Editing a minibinder against a Vibrio response regulator

The target is a DNA-binding response regulator from Vibrio, or possibly one domain of it: MGLDNSSANILLVEDDHDLAQLVEMHLKFQGQNVHTTPSFQAASELVDEKEFDLLVLDRGLPDGDGLDICYQLRKQNNWTPVLMLTARDGEMDKVEGLEAGVDDYITKPFSVLEFQARVRNILRRASQACPSKETISTPNSLSFGELTIDLSCIRYR

The starting binder is a 63-residue miniprotein with two helices: SREELRRELEEGIRFLDRIIRRYARAAADSDDPRSIAEVLQKIEFARELIAEMRAVLAELARN

Predicted complex (target, then binder):
């Protein structure tokens, strides 16, 4: 895998707890460092406090529209890559994403392979730019419901 | 160690299989196409994770 040599710091913003857990487990199994939050406000605070290599944002958050996070970042001249998750598939939704400066988007429901490819492409291109060298330590655990997989010493909960 | 990793991956696969069966029952009990599609997406993610874990197990067995 093209990104195995360095871990990226990914912020996942998704209010569907089970989907968020499965996506997080998948990304962590691929060697990425993932922070997950279900809310617009928490995501806004995290992007102010930490640097990320990719934002994976759901549009339909309970307290806001994930697209607005992208608008605010671009207004601040922050070009952190954004992959948008959306149930919206209309031509105008695609135009909104392009105008907001979204790097890519994917329509729910989406295949794991399509998701992998889009994340891999975005991270590869971002690592070729002048990226931040500051990274958050890679967590050695995966969790989904009662299951926790510690990649250094895997355990079931 | 390799043996510890193998055991944990096998346990993880069994756990994900049980979750998949639970989601499959939830999909069968639902009349809402949107809810069914969301559950099927979760099943696909779990199945792909199992496939990744099995690929690692296969590599451990070859060495």
């Amino acid at each position: 895998m093209g990104l195995d040599n360095s871990s990226a710091n990914i912020l996942l913003v998704e209010d569907d707890h089970d989907l968020a857990q499965l996506v997080e487990m998948h990304l962590k199994f691929q060697g990425q460092n993932v922070h997950t939050t279900p809310s617009f406000q928490a995501a806004s605070e995290l992007v102010d406090e930490k640097e990320f290599d990719l934002l994976v944002l759901d549009r339909g958050l309970p307290d806001g529209d994930g697209l607005d996070i992208c608008y605010q970042l671009r207004k601040q001249n922050n070009w952190t890559p954004v992959l948008m998750l959306t149930a919206r598939d209309g031509e105008m939704d695609k135009v909104e994403g392009l105008e907001a400066g979204v790097d890519d988007y994917i329509t729910k429901p989406f295949s794991v392979l399509e998701f992998q490819a889009r994340v891999r492409n975005i991270l590869r291109r971002a690592s070729q730019a002048c990226p931040s060298k500051e990274t958050i330590s890679t967590p050695n655990s995966l969790s989904f419901g009662e299951l926790t997989i510690d990649l250094s010493c895997i355990r079931y909960r | 160690s390799r043996e510890e990793l193998r055991r944990e991956l096998e346990e993880g696969i069994r756990f994900l299989d049980r979750i998949i069966r639970r989601y499959a029952r939830a999909a069968a009990d639902s009349d809402d196409p949107r809810s069914i599609a969301e559950v099927l997406q979760k099943i696909e993610f779990a199945r792909e994770l199992i496939a990744e874990m099995r690929a690692v197990l296969a590599e451990l067995a070859r060495n």

The site on the target centers on a helix carrying D18, L19, L22, V23, M25, H26 and F29. Beside it lie D16, the stretch from K108 to V112, and C-terminal residues including F144, L147 and I149. The starting binder sets F45 and L49 against the hydrophobic middle, while its K42 forms a salt bridge with target D16 and its Y23 hydrogen-bonds to target D18.

All structures and binding outcomes here are computed, not measured. Every edit is to the binder, and each mutant is compared with the parent, meaning the best design so far.

What does L5→V do, early in the first helix? It is predicted to be helpful, and this mutant becomes the parent. The leucine only grazed target I154, whereas the shorter valine rests against target C153. Binder F45 also picks up target H26, so the benefit may come from a small reseating of the interface.

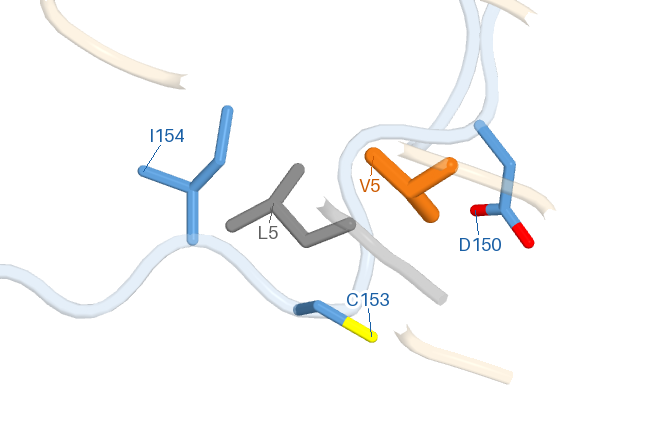
L5→V near target C153 and I154, with the old side chain gray, the new one orange and target residues blue. The close-ups each come from a single predicted structure, whose polar contacts are dashed; only those that persist from model to model count as bonds in the text.

How about E52→A, in the second helix? The modelled interaction gets stronger, and the edit is kept. Alanine gives up the glutamate's hydrogen bond to target Q30 but still touches target F29, whose ring plausibly prefers a small nonpolar neighbor to a charged one. Elsewhere, binder R22 gains a salt bridge to target D18.

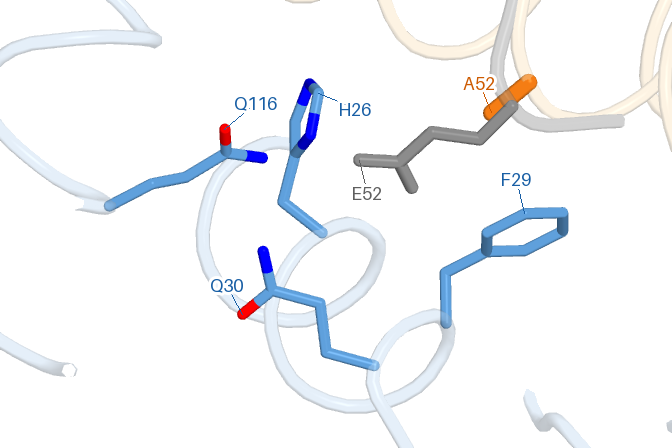
E52→A with target H26, F29 and Q30.

What happens with V5→E, Q41→E and A46→W together? They are predicted to be very harmful, and the parent stays. The mutant has no reliable pose, so any explanation is a guess. In the parent, Q41 lies against target P109 and hydrogen-bonds to the backbone of F110, V5 touches target I149, and A46 brushes target L22. New charges beside nonpolar groups could be costly, as could a bulky tryptophan.

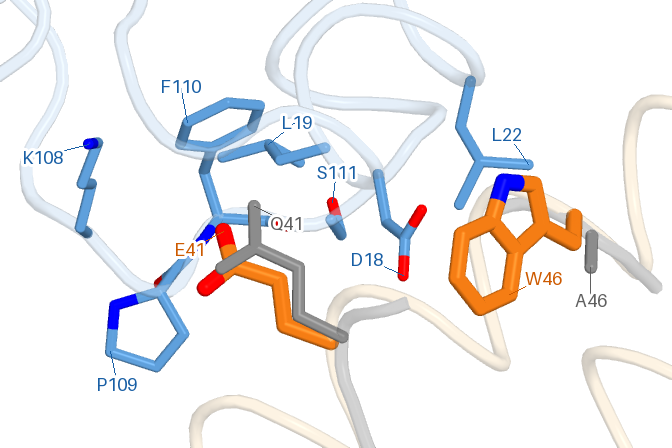
Q41→E and A46→W laid onto the parent's pose, near target L22, P109 and F110.

And R22→K, Q41→M and M53→F? This set is computed to be favorable and carries forward. Lysine preserves the salt bridge to target D18. Methionine trades the backbone hydrogen bond for broader packing across target L19, K108, P109 and F110. F53 keeps target F29 and exchanges F144 for M25. Better hydrophobic coverage is a reasonable explanation, though no single edit can claim it.

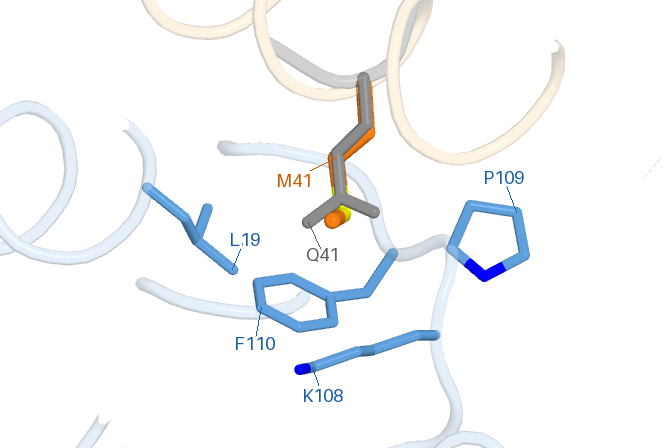
Q41→M with target L19, K108, P109 and F110.

Where do F15→L, A52→T and E59→N lead? To a predicted loss, so none is kept. Position 15 leaves target Q21 for F144 and L147, and binder L16 swaps target M25 for F144. Threonine still meets target F29, and neither residue at 59 holds a steady contact. The first helix's drift away from the target helix may be the cost.

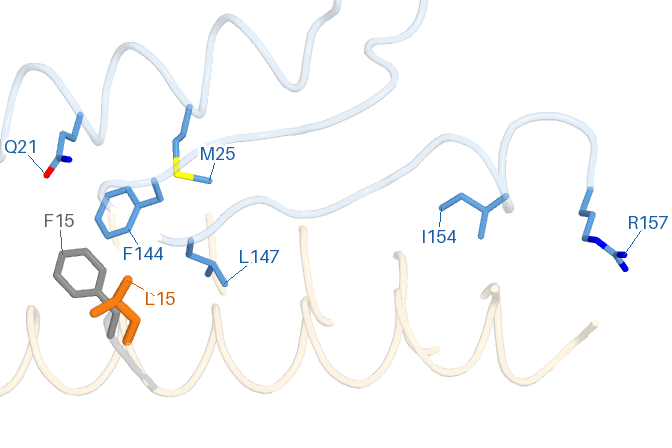
F15→L with target Q21, M25, F144 and L147.

What comes of L16→S, A24→T and V56→A? They are predicted to be beneficial and give a new parent. Serine only skims target M25, where leucine packed, and alanine keeps target F29 while releasing F144. Position 24 stays off the interface. The pose shifts, bringing binder L9 onto target F29 and binder F15 and I19 onto target L22. The smaller side chains may let the helices settle more snugly.

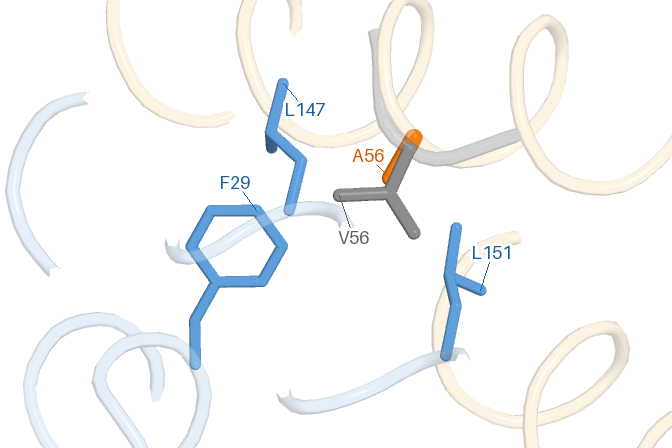
V56→A near target F29 and L147, with the previous binder laid onto the new pose.

How do V5→I, L49→M and F53→Y fare? The modelled interaction gets much weaker, and the parent stands. Isoleucine reaches target F144 and L147, and tyrosine lies on target M25 and F29. But where L49 spanned target L22, M25 and H26, methionine holds only H26. That thinner central packing is one suspect, and the tyrosine's hydroxyl in nonpolar surroundings is another.

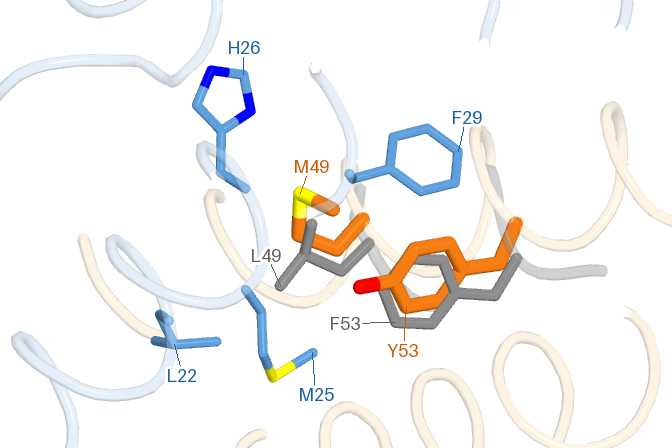
L49→M and F53→Y with target L22, M25, H26 and F29.

What about three methionines, F45→M, L49→M and A52→M? The combination is computed to be unfavorable and is dropped. M45 gains target L19 and a backbone hydrogen bond to H26, but abandons F110, S111 and V112. M49 loses target L22, while M52 stays on target F29. As the pose shifts, binder L9 and I19 also lose contacts. Flexible chains may fill this surface less well than the originals.

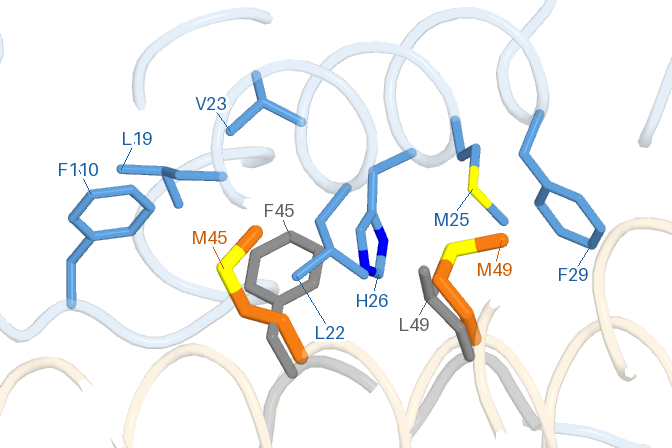
F45→M and L49→M with target L22, V23, H26 and F110.

What is the effect of I19→R, A37→Y and L49→I? A large predicted loss, which leaves the parent in place. Arginine forms a salt bridge with target D18 but lets go of L22. Tyrosine leans on target P109, which alanine hardly reached, and I49 loses target H26. The added contacts apparently cannot offset the disturbance along the target helix.

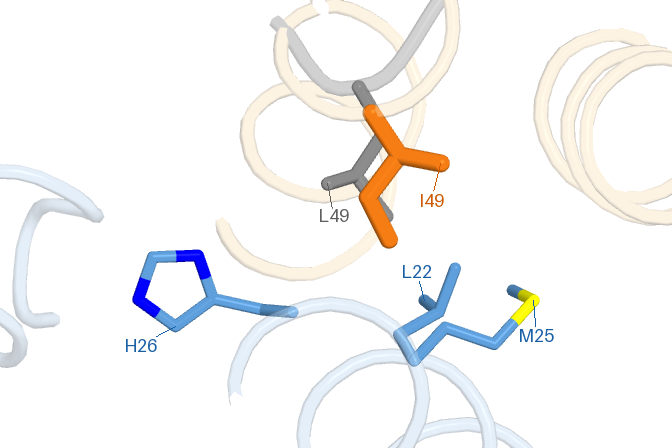
L49→I with target L22, M25 and H26.

What does V5→Y do alone? It is predicted to be neutral and is not adopted. In this parent the valine has no steady target contact, and tyrosine merely grazes target F29 in a shifted pose. The ring seems to find little to bury itself against.

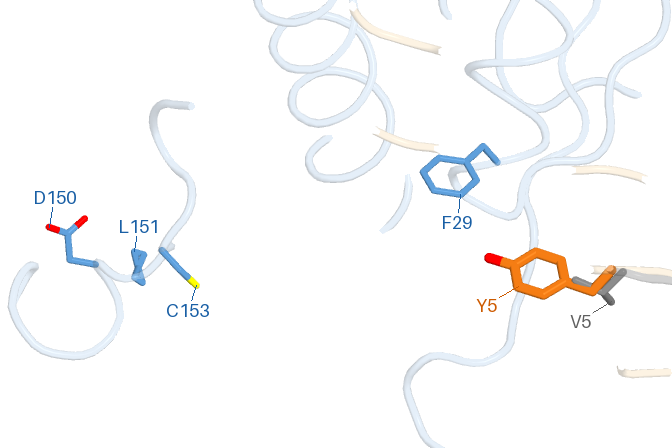
V5→Y with target F29, L151 and C153.

And L60→I, near the binder's C-terminus? The edit is predicted to be harmless but no improvement, so leucine remains. Isoleucine adds packing against target L147 and I149 where leucine had no lasting contact, which suggests that touching this edge is worth little by itself.

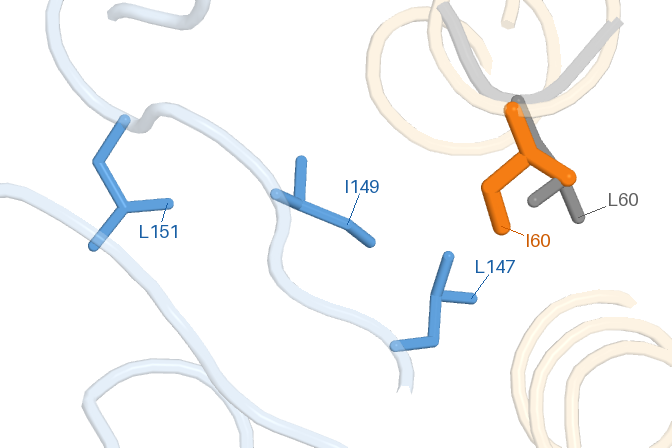
L60→I with target L147, I149 and L151.

How does the binder respond to V5→L, F15→V and E44→R? The modelled interaction is about the same, and the parent is retained. Leucine finds target F144 and arginine finds target S111, while V15 keeps target Q21 and M25 but loses L22. The pose shifts, and binder K42, L49 and A52 each shed a contact. Gains and losses may simply cancel.

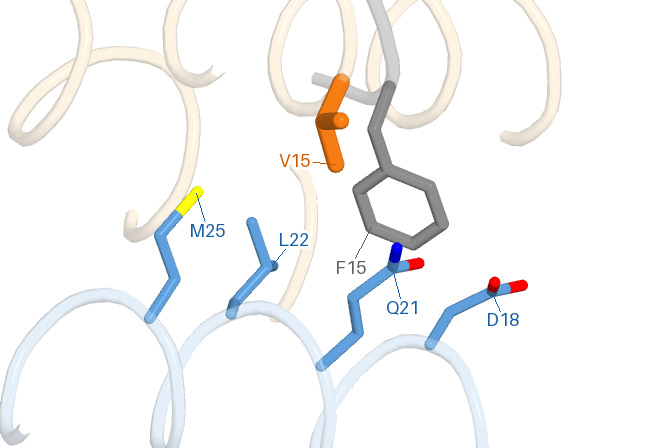
F15→V with target Q21, L22 and M25.

What follows from I19→M, F45→Y and E59→R? They are predicted to be strongly deleterious and are discarded. Tyrosine keeps most of the phenylalanine's packing and hydrogen-bonds to target H26, and R59 stays clear of the target. M19, like the earlier arginine, loses target L22. In the shifted pose binder A52 and A56 both leave target F29, so lost hydrophobic packing probably outweighs the hydrogen bond.

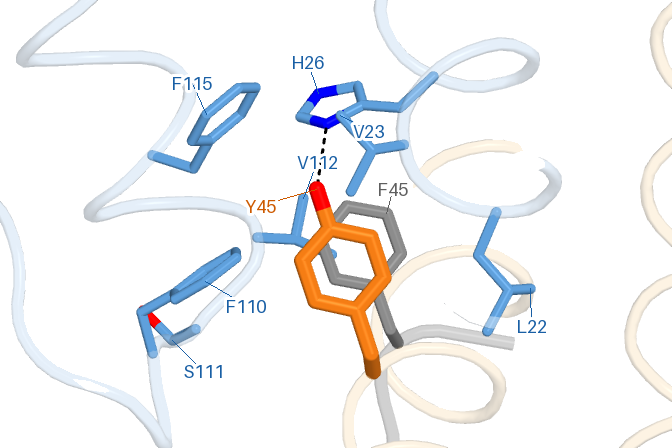
F45→Y with target L22, H26, F110 and V112.

What do S1→M, F15→L and A52→L bring? The modelled interaction weakens sharply, so the parent is unchanged. M1 just brushes target E146 and L147, and L15 holds target M25 without Q21 or L22. L52 leaves target F29 for Y156, and binder A56 loses F29 too. Uncovering that ring could be the problem, though the edits cannot be separated.

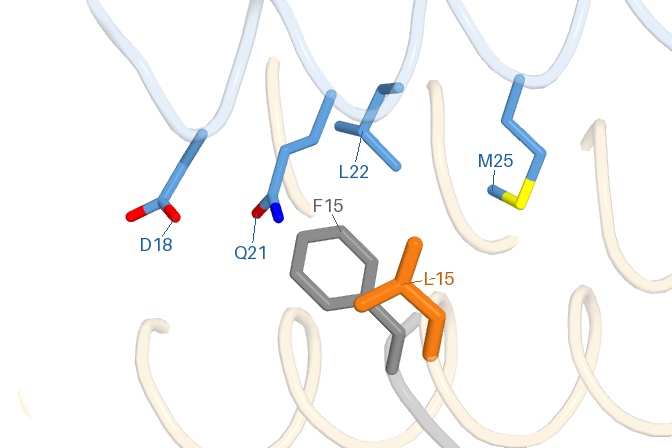
F15→L with target Q21, L22 and M25.

What about G12→W, F15→V and A26→I, all in the first helix? The result is a predicted gain, and the mutant becomes the parent. Glycine hardly reached target M25, but tryptophan spreads across M25, K28 and F29. V15 retains only target M25, and position 26 makes no steady contact. Since F15→V also appeared in a neutral mutant, the tryptophan is the likeliest contributor, perhaps with valine making room.

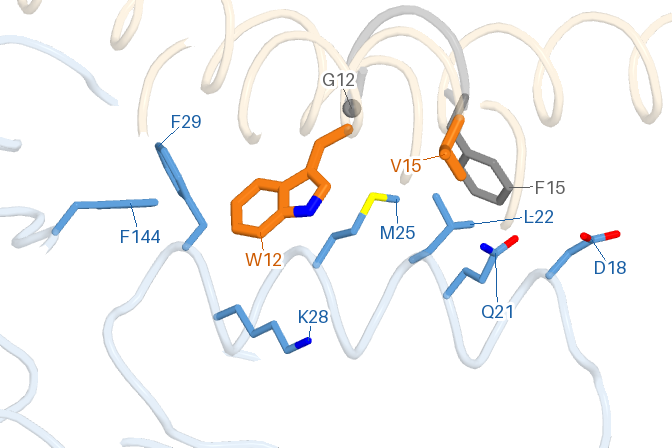
G12→W and F15→V with target M25, K28 and F29.

How do V5→I, A37→I and F45→L compare? Together they are predicted to be neutral and are not carried forward. I5 sits on target F144 as valine now does, and I37 packs against target P109, which alanine only skimmed. L45 gives up target V23 and H26 but keeps L22, F110, S111 and V112, so it seems to do much of the phenylalanine's job.

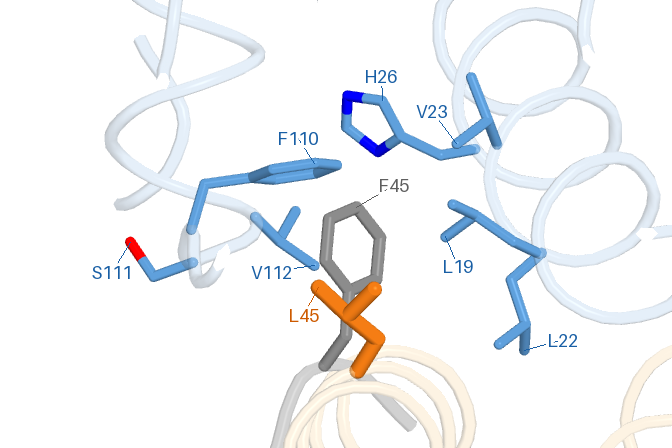
F45→L with target L22, V23, H26, F110 and V112.

The best design carries L5→V, G12→W, F15→V, L16→S, R22→K, A24→T, A26→I, Q41→M, E52→A, M53→F and V56→A. It is predicted to bind far better than the start, with a confidently modelled interface: SREEVRRELEEWIRVSDRIIRKYTRIAADSDDPRSIAEVLMKIEFARELIAAFRAALAELARN

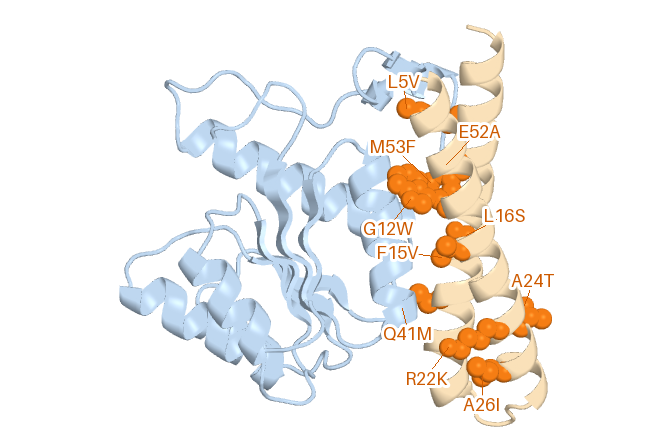
The final complex, with the target pale blue, the binder pale orange and the changed side chains as orange spheres.

For this target, the predictions favor hydrophobic coverage of the helix from L19 to F29 and the neighboring P109 to V112. At the center, binder position 45 suits phenylalanine, or perhaps leucine, bridging the two, while M41 covers target L19, P109 and F110. Binder I19 and L49 both rest on target L22 and look worth preserving: every mutant that replaced either was predicted to be worse, though always alongside other edits.

Around target M25 and F29, the favored arrangement mixes aromatic rings at binder positions 12 and 53 with small residues at 16, 52 and 56. At the acidic end, binder K42 pairs with target D16, and binder K22 and Y23 engage target D18.

The predictions argue against enlarging binder position 52, and against accepting a new polar contact at the price of packing on target L22 or F29. Extra contacts with the target's C-terminal edge, from binder positions 5 or 60, offer little predicted benefit in the later designs.